# Designing a minibinder against Amuc_1458

The target is UPF0235 protein Amuc_1458, from Verrucomicrobiales.

Target sequence: MKLALKVIPNAKKSEAVGWEEDPRAGRALKLRIAAPPVEGKANKAVVLFLSAWLDIPRSSISFLRGESSRLKVVELPDGCEGKLARLLSAEDVSGA

Starting binder sequence: DEEESDAVMDLMEKIYDYLFKKGERLSPEQVISTAGRYVSKFLGISVEEAERMVREFIGNKYKGPLTPMDLFDVLDALLSELEEYLRENQ

The two are predicted to dock like this:
Amino acid sequence: MKLALKVIPNAKKSEAVGWEEDPRAGRALKLRIAAPPVEGKANKAVVLFLSAWLDIPRSSISFLRGESSRLKVVELPDGCEGKLARLLSAEDVSGA
Amino acid sequence: DEEESDAVMDLMEKIYDYLFKKGERLSPEQVISTAGRYVSKFLGISVEEAERMVREFIGNKYKGPLTPMDLFDVLDALLSELEEYLRENQ
């Protein structure tokens, strides 16, 4: 599956914030990443975070577009859609 | 600076890949032992010293098995410490 990301570097802690609407990409997952805004470091930190957060191997994650952009697209294994929905829904439970 | 930062990030990825097992949790001892061995080789310090560095990040926060996100958080903190260590000991 493809996942659009909006990456905010220089965070104190890496975290998934939630979905953000984008007129061009549809929706993107907003991530705060505890890494400097240096292309290689930010991208490596994104991959490592997603691997840990989704419980998938790092090697199963690849960049398709936007390696030098805050709006990035990654390829993930099939079935991650359900994982994303559950993880983000759990965070919203307190707000609902 | 950049070469050292890349080397530290590569080290963190190696530790993570070795320890990561889908659907499994890790004991604090497994993380300390594995990360300690990698850090010891990387810095040229004793295994005991390296394990002490890792244990400081784990011992106060994690009483039971660590999830992959817990491992990520530990390694992220360790990366910052290693970068600072290298800066001061060159």
């Amino acid at each position: 599956m493809k996942l659009a990301l909006k990456v905010i570097p220089n965070a104190k802690k890496s975290e998934a914030v939630g979905w953000e609407e984008d007129p061009r990409a549809g929706r993107a997952l907003k991530l705060r990443i505890a890494a400097p805004p240096v292309e290689g470091k930010a991208n490596k930190a994104v991959v490592l975070f997603l691997s840990a957060w989704l419980d998938i191997p790092r090697s199963s994650i690849s960049f398709l577009r936007g390696e030098s952009s805050r709006l990035k697209v990654v390829e993930l294994p099939d079935g991650c859609e359900g994982k994303l929905a559950r993880l983000l829904s759990a965070e919203d439970v307190s707000g609902a | 600076d950049e070469e050292e930062s890349d080397a530290v990030m590569d080290l963190m990825e190696k530790i993570y890949d070795y320890l990561f097992k889908k659907g499994e949790r890790l004991s604090p001892e497994q993380v300390i032992s594995t990360a300690g061995r990698y850090v010891s080789k990387f810095l040229g310090i004793s295994v005991e010293e390296a394990e002490r560095m890792v244990r400081e990040f784990i011992g106060n926060k994690y009483k039971g098995p660590l999830t992959p996100m817990d491992l990520f958080d530990v390694l992220d903190a360790l990366l910052s410490e290693l970068e600072e260590y290298l800066r001061e000991n060159q």

Every structure and binding outcome described here is a computational prediction, not a measurement.

## The binder's helix 4

Is the binder mutant Asp73 to Glu better, worse or the same at binding as its parent sequence, the starting design?

Prediction: Better. Asp73 only grazes target Lys13, and Glu73 makes no lasting contact, so the contacts do not explain the gain. This mutant becomes the parent sequence, the best design so far and the basis for further edits.

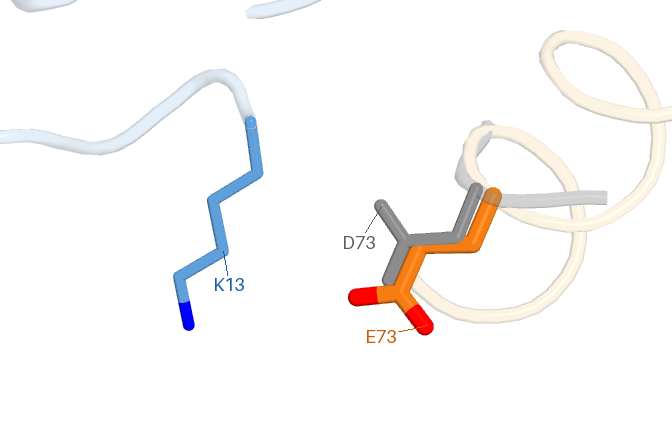
Asp73 to Glu beside target Lys13, with the old side chain gray, the new one orange and the target blue. Each close-up shows one of several predicted models, with close polar atoms joined by dashes; the text goes by what most predictions agree on, which may be fewer bonds.

Would Met69 to Val disrupt binding to the target?

Prediction: Yes, severely. Met69 rests against target Phe49, Ala52 and Trp53, whereas the mutant has no reliable bound arrangement. Short, branched valine probably cannot reach across this hydrophobic patch. Met69 stays.

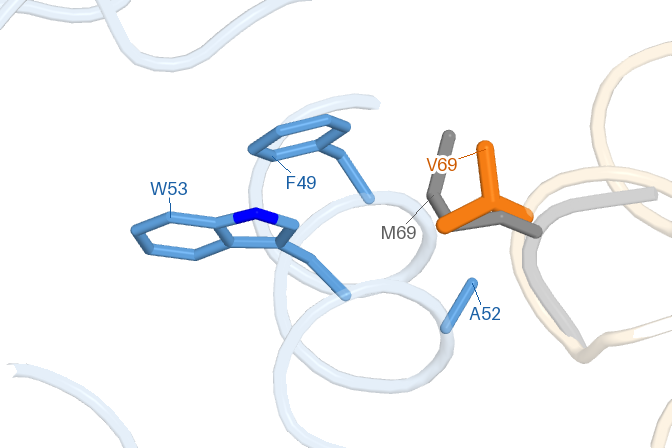
Met69 to Val, overlaid on the parent's pose, with target Phe49, Ala52 and Trp53.

Should I worry that Pro68 to Leu might harm binding?

Prediction: No, it seems to leave binding alone. Leucine keeps proline's contact with target Ala52 and also reaches Asp55, without a clear benefit. The parent sequence is unchanged.

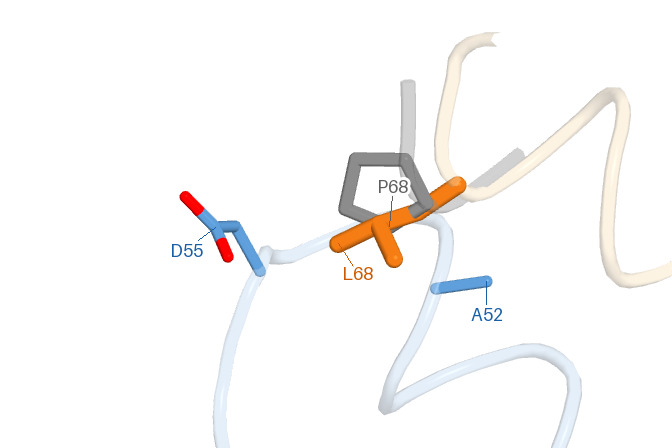
Pro68 to Leu with target Ala52 and Asp55.

Does the Phe72 to Ala mutant outperform the parent sequence?

Prediction: No, it falls far behind. The Phe72 ring lies against target Ser14, Leu48, Phe49 and Ala52. With alanine the binder cannot be placed with confidence, likely because a methyl group leaves this mostly nonpolar surface uncovered. Phe72 stays.

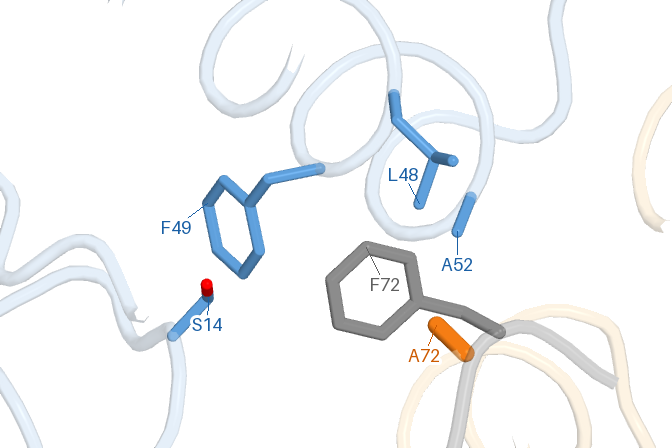
Phe72 to Ala with target Ser14, Leu48, Phe49 and Ala52.

## Helix 1, the loops and helix 4

Is a mutant combining Tyr16 to Phe, Phe20 to Ala and Met69 to Ile better, worse or the same as the parent sequence?

Prediction: Far worse, with no dependable docking. In the parent, Tyr16 of helix 1 contacts target Leu48, Ser51, Ala52 and Arg58, and hydrogen bonds to Ser51 and the Ala52 backbone. Phenylalanine lacks the hydroxyl for such bonds. The other edits remove the ring that covers target Asp55, Ile56 and Pro57 and reshape the side chain facing target Trp53. The blame cannot be divided, and all three are dropped.

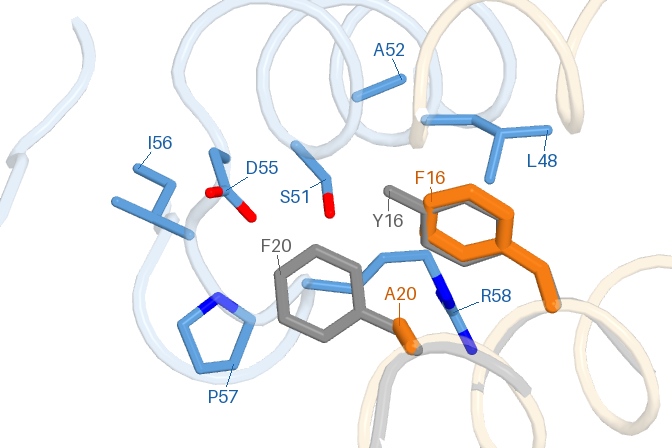
Tyr16 to Phe and Phe20 to Ala, overlaid on the parent's pose, with target residues including Ser51, Ala52, Ile56 and Pro57.

Would Phe20 to Ala, Glu24 to Arg and Thr67 to Ser together disrupt binding?

Prediction: Yes, severely, and no convincing complex forms. In the parent's loops, Glu24 sits near the similarly charged target Asp55, while Thr67 has no stable partner. Losing the Phe20 ring, as in the previous mutant, is a plausible cause but is not isolated here. None of the edits is kept.

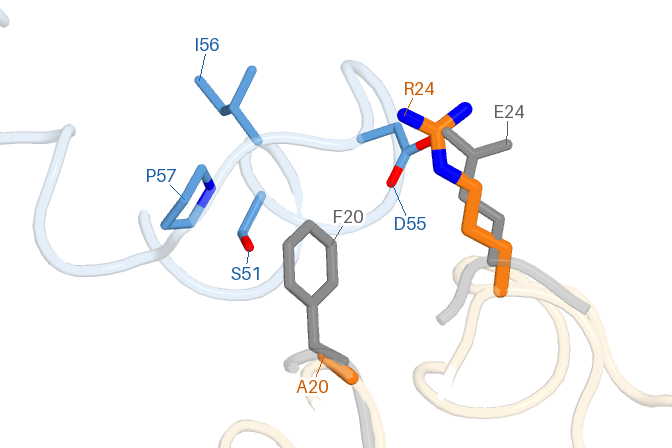
Phe20 to Ala and Glu24 to Arg with target Ser51, Asp55, Ile56 and Pro57.

Should I worry that Asp76 to Met might harm binding?

Prediction: No, it should greatly enhance it. Asp76, in helix 4, has no lasting contact, while methionine brushes target Ala34, Ala45 and Leu48. Replacing a charge beside these nonpolar residues probably helps. Elsewhere, binder Met9 now meets target Ala45, binder Glu83 forms a salt bridge with target Lys41, and binder Glu24 is no longer close to target Asp55. Met76 joins the parent sequence.

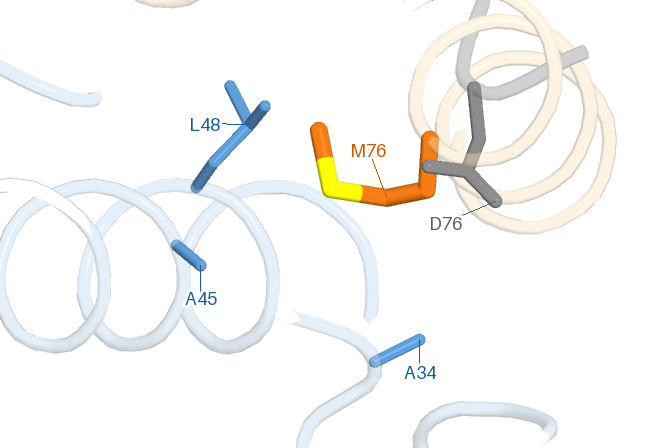
Asp76 to Met with target Ala34, Ala45 and Leu48.

With Met76 in place, does Pro68 to Leu outperform the parent sequence?

Prediction: No, they perform alike. Leucine again touches target Asp55 as well as Ala52, while binder Phe72 loses its contact with that alanine. Pro68 is retained.

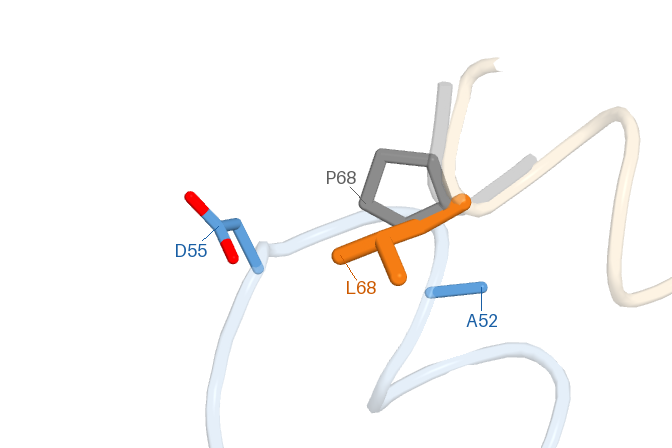
Pro68 to Leu beside target Ala52 and Asp55.

Is the Met69 to Trp mutant better, worse or the same as the parent sequence?

Prediction: Far worse. Tryptophan still meets target Phe49, Ala52 and Trp53, but binder Pro68 parts from target Ala52, and binder Glu83 loses its salt bridge to target Lys41. The bulky ring may shift the binder. Taken with valine, this suggests that the patch needs a particular shape as well as hydrophobicity. Met69 stays.

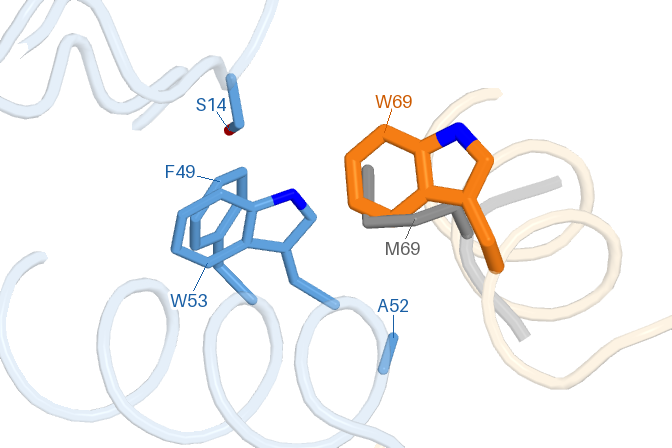
Met69 to Trp with target Ser14, Phe49, Ala52 and Trp53.

Would Pro68 to Tyr, Phe72 to Asn and Glu83 to Tyr together disrupt binding?

Prediction: Yes, severely, leaving the binder's placement uncertain. The edits add bulk beside target Ala52, offer a small polar group to target Leu48 and Phe49, and remove the charge paired with target Lys41. The alanine mutant makes the loss of Phe72 a likely contributor, though any of the three could matter. All are discarded.

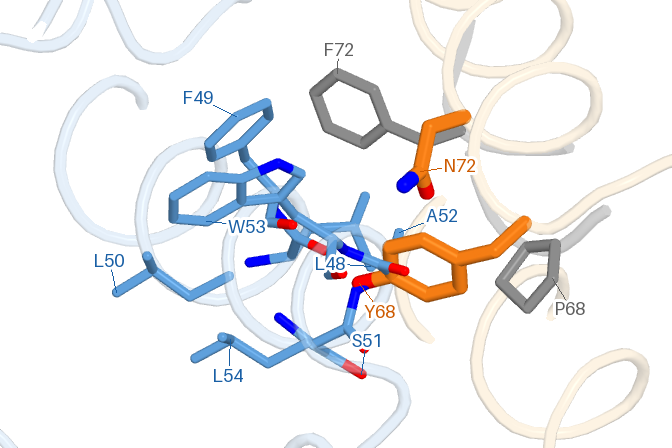
Phe72 to Asn and Pro68 to Tyr, overlaid on the parent's pose, with target Leu48 through Leu54.

## Around target Asp55

Should I worry that Glu24 to Arg alone might harm binding?

Prediction: No, binding looks about the same. In this parent Glu24 has no regular partner, and arginine reaches from the loop to form a salt bridge with target Asp55. Surface charge pairs often yield little because water competes for both partners, which may apply here. The parent sequence is unchanged.

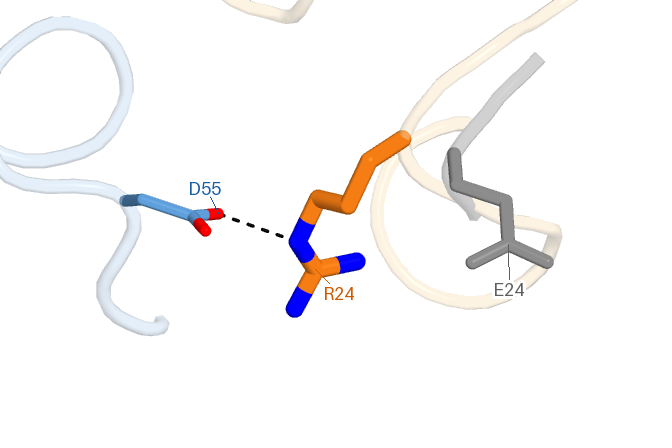
Glu24 to Arg with target Asp55.

Does a mutant combining Glu24 to Arg, Pro68 to Leu and Leu79 to Ser outperform the parent sequence?

Prediction: Yes, it does. Arg24 both leans on target Asp55 and pairs with its charge, and Leu68 touches target Ala52 and Asp55. Ser79, in helix 4, only skims target Lys41, as leucine did. Binder Glu13 gains contact with target Leu48, while binder Ser5, Met9 and Phe72 lose their links to target Lys41, Ala45 and Ala52, respectively.

The first two edits are each neutral alone and the third has no separate test, so no single edit earns the credit. All three enter the parent sequence.

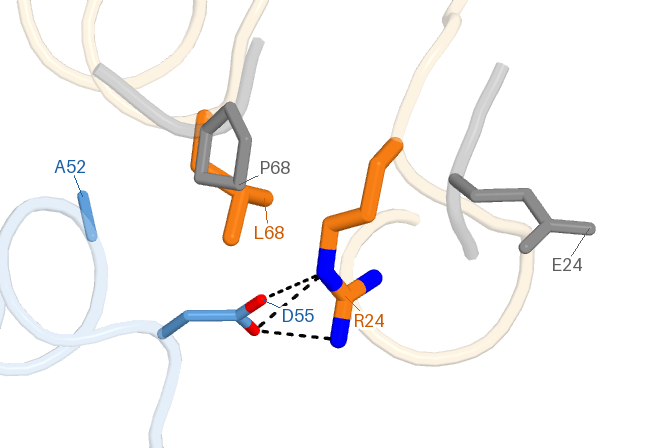
Pro68 to Leu and Glu24 to Arg with target Ala52 and Asp55.

## Along the two contact helices

Is the Glu13 to Met mutant better, worse or the same as the parent sequence?

Prediction: The same. Glu13, in helix 1, lies along target Lys44, Leu48 and Arg58 and forms a salt bridge with that arginine. Methionine keeps the packing without the charge, suggesting that this bridge is dispensable. Glu13 is retained.

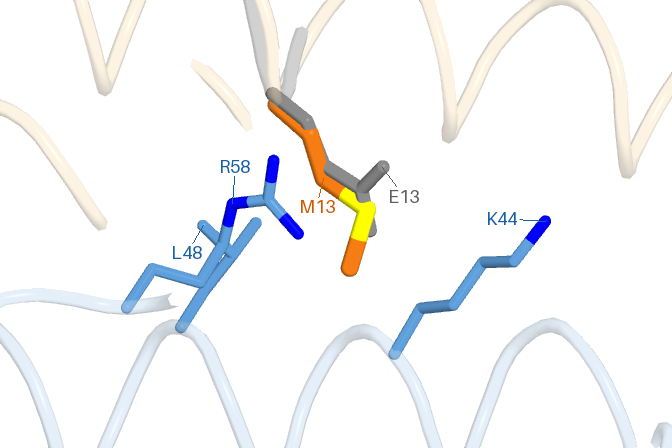
Glu13 to Met with target Lys44, Leu48 and Arg58.

Would Met76 to Trp disrupt binding?

Prediction: Yes, binding weakens. Methionine lightly touches target Ala34 and Ala45. Tryptophan presses on both, reaches target Ala35 and hydrogen bonds to the Ala34 backbone, but binder Glu13 loses target Leu48. The larger side chain may gain local contact at the expense of overall fit. Met76 stays.

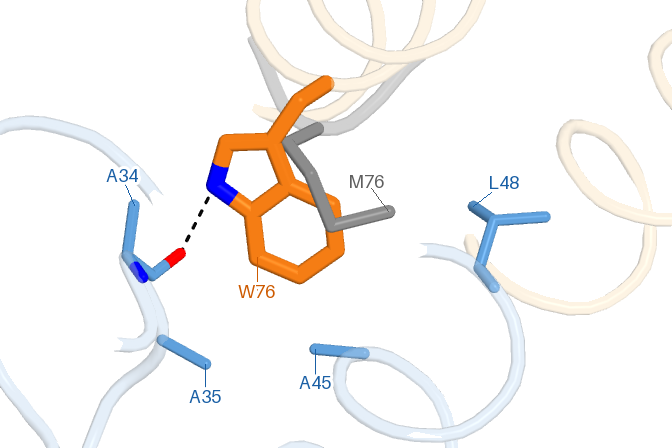
Met76 to Trp with target Ala34, Ala35, Ala45 and Leu48.

Should I worry that Glu73 to Leu might harm binding?

Prediction: Yes, binding is expected to worsen. In this parent Glu73 grazes target Lys13 and Ser14, and leucine holds neither. A long acidic side chain may feel the lysine's attraction better than aspartate or leucine can, although such faint contacts are thin evidence. Glu73 stays.

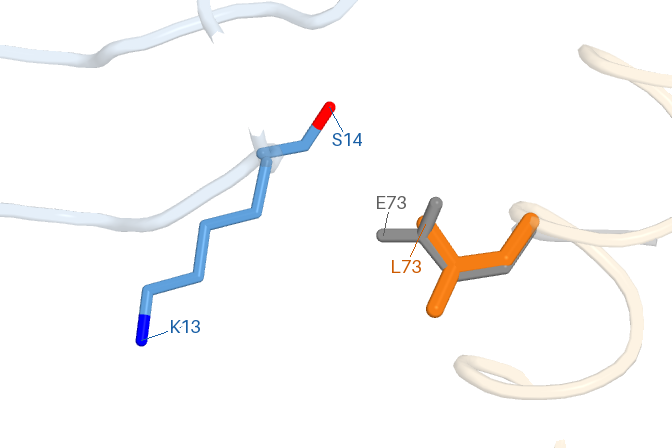
Glu73 to Leu with target Lys13 and Ser14.

Does the Glu13 to Asp mutant outperform the parent sequence?

Prediction: No, it underperforms. Aspartate keeps the contact and salt bridge with target Arg58 and adds a bridge to target Lys44, but no longer packs against that lysine or target Leu48. Since methionine is tolerated, reach seems to matter more than charge here. Glu13 stays.

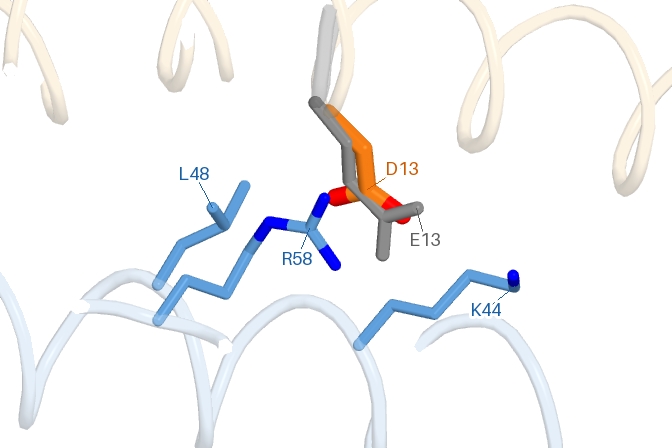
Glu13 to Asp with target Lys44, Leu48 and Arg58.

Is the Asp6 to Ser mutant better, worse or the same as the parent sequence?

Prediction: The same. Asp6, early in helix 1, just reaches target Lys44. Serine hydrogen bonds to that lysine but gives up a negative charge, perhaps an even trade. The edit is not kept.

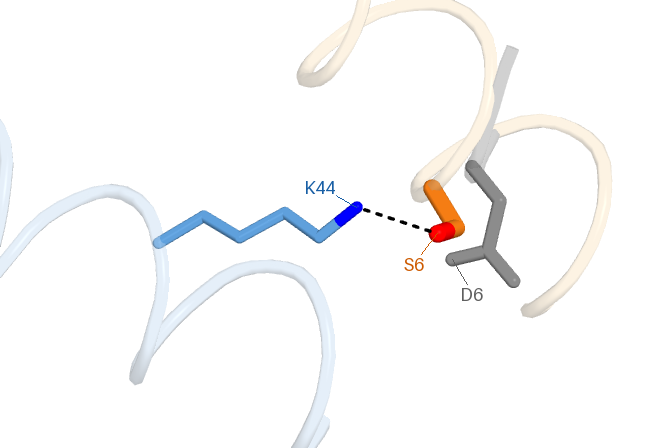
Asp6 to Ser with target Lys44.

Would Asp6 to Glu disrupt binding?

Prediction: No, binding looks undisturbed. The longer side chain settles against target Lys44, which also gains a salt bridge with binder Glu13. Neither addition brings a clear benefit, so position 6 appears tolerant of these polar residues. Asp6 is retained.

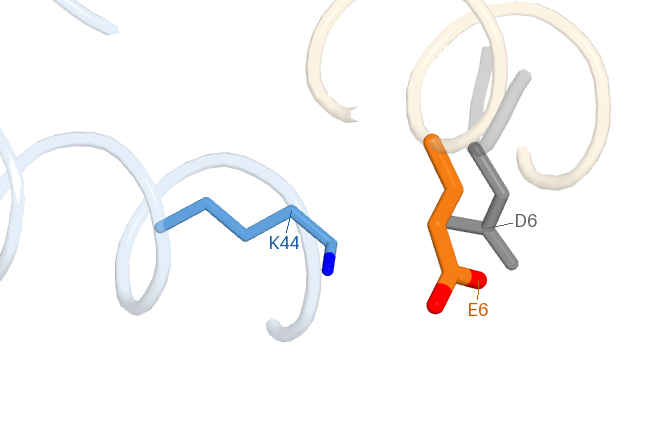
Asp6 to Glu with target Lys44.

Should I worry that Phe20 to Val might harm binding?

Prediction: Yes, binding is expected to weaken. Phe20 covers target Asp55, Ile56 and Pro57, while valine, apparently too short, makes no persistent contact. Packing is also lost between binder Glu13 and target Leu48, and between binder Arg24 and target Asp55. Phe20 stays.

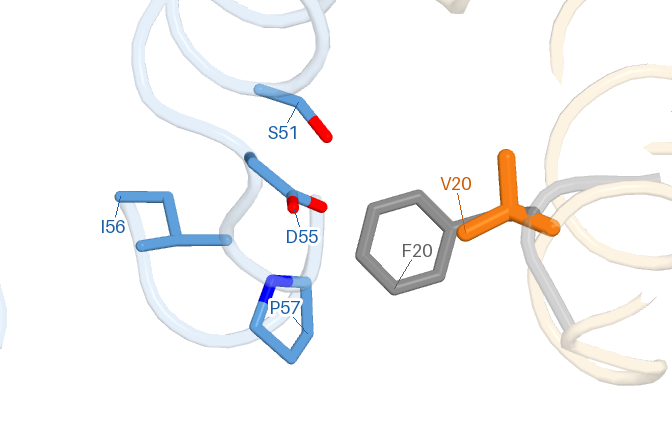
Phe20 to Val with target Ser51, Asp55, Ile56 and Pro57.

## The whole interface

The best design carries Glu24 to Arg, Pro68 to Leu, Asp73 to Glu, Asp76 to Met and Leu79 to Ser. It is predicted to bind far better than the starting design, with a confidently modelled interface.

Final binder sequence: DEEESDAVMDLMEKIYDYLFKKGRRLSPEQVISTAGRYVSKFLGISVEEAERMVREFIGNKYKGPLTLMDLFEVLMALSSELEEYLRENQ

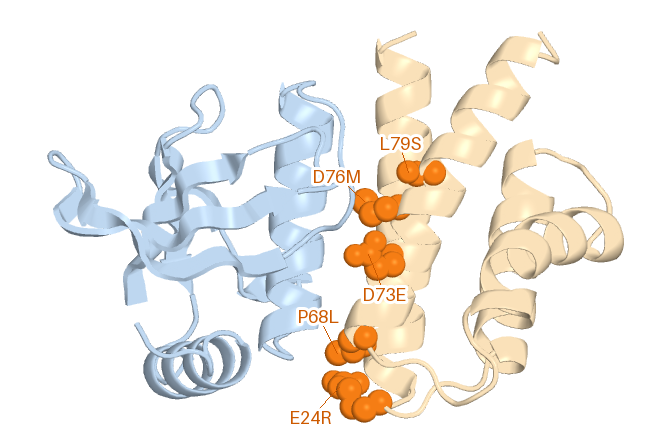
The final complex, with the target pale blue, the binder pale orange and the side chains that differ from the start as orange spheres.

The predictions favor a binder that covers the target's surface from Leu48 to Pro57 with well-fitted hydrophobic side chains: phenylalanine at binder positions 20 and 72, and flexible methionine at 69. Methionine also suits binder position 76, near target Ala34 and Ala45. Binder Tyr16 adds packing and hydrogen bonds at target Ser51 and Ala52, though it is never edited alone.

Around this center, the favored design pairs binder Asp10 with target Lys44, binder Glu13 and Asp17 with target Arg58, and binder Glu83 with target Lys41. Within the binder, position 13 appears to need length more than charge, 73 does best with glutamate, and Arg24, Leu68 and Ser79 are supported as a group.

The predictions argue against shrinking binder residues 13, 20, 69 or 72, placing tryptophan at 69 or 76, or leaving aspartate at 76. An extra salt bridge or hydrogen bond does not by itself mean better predicted binding, especially when it costs existing packing.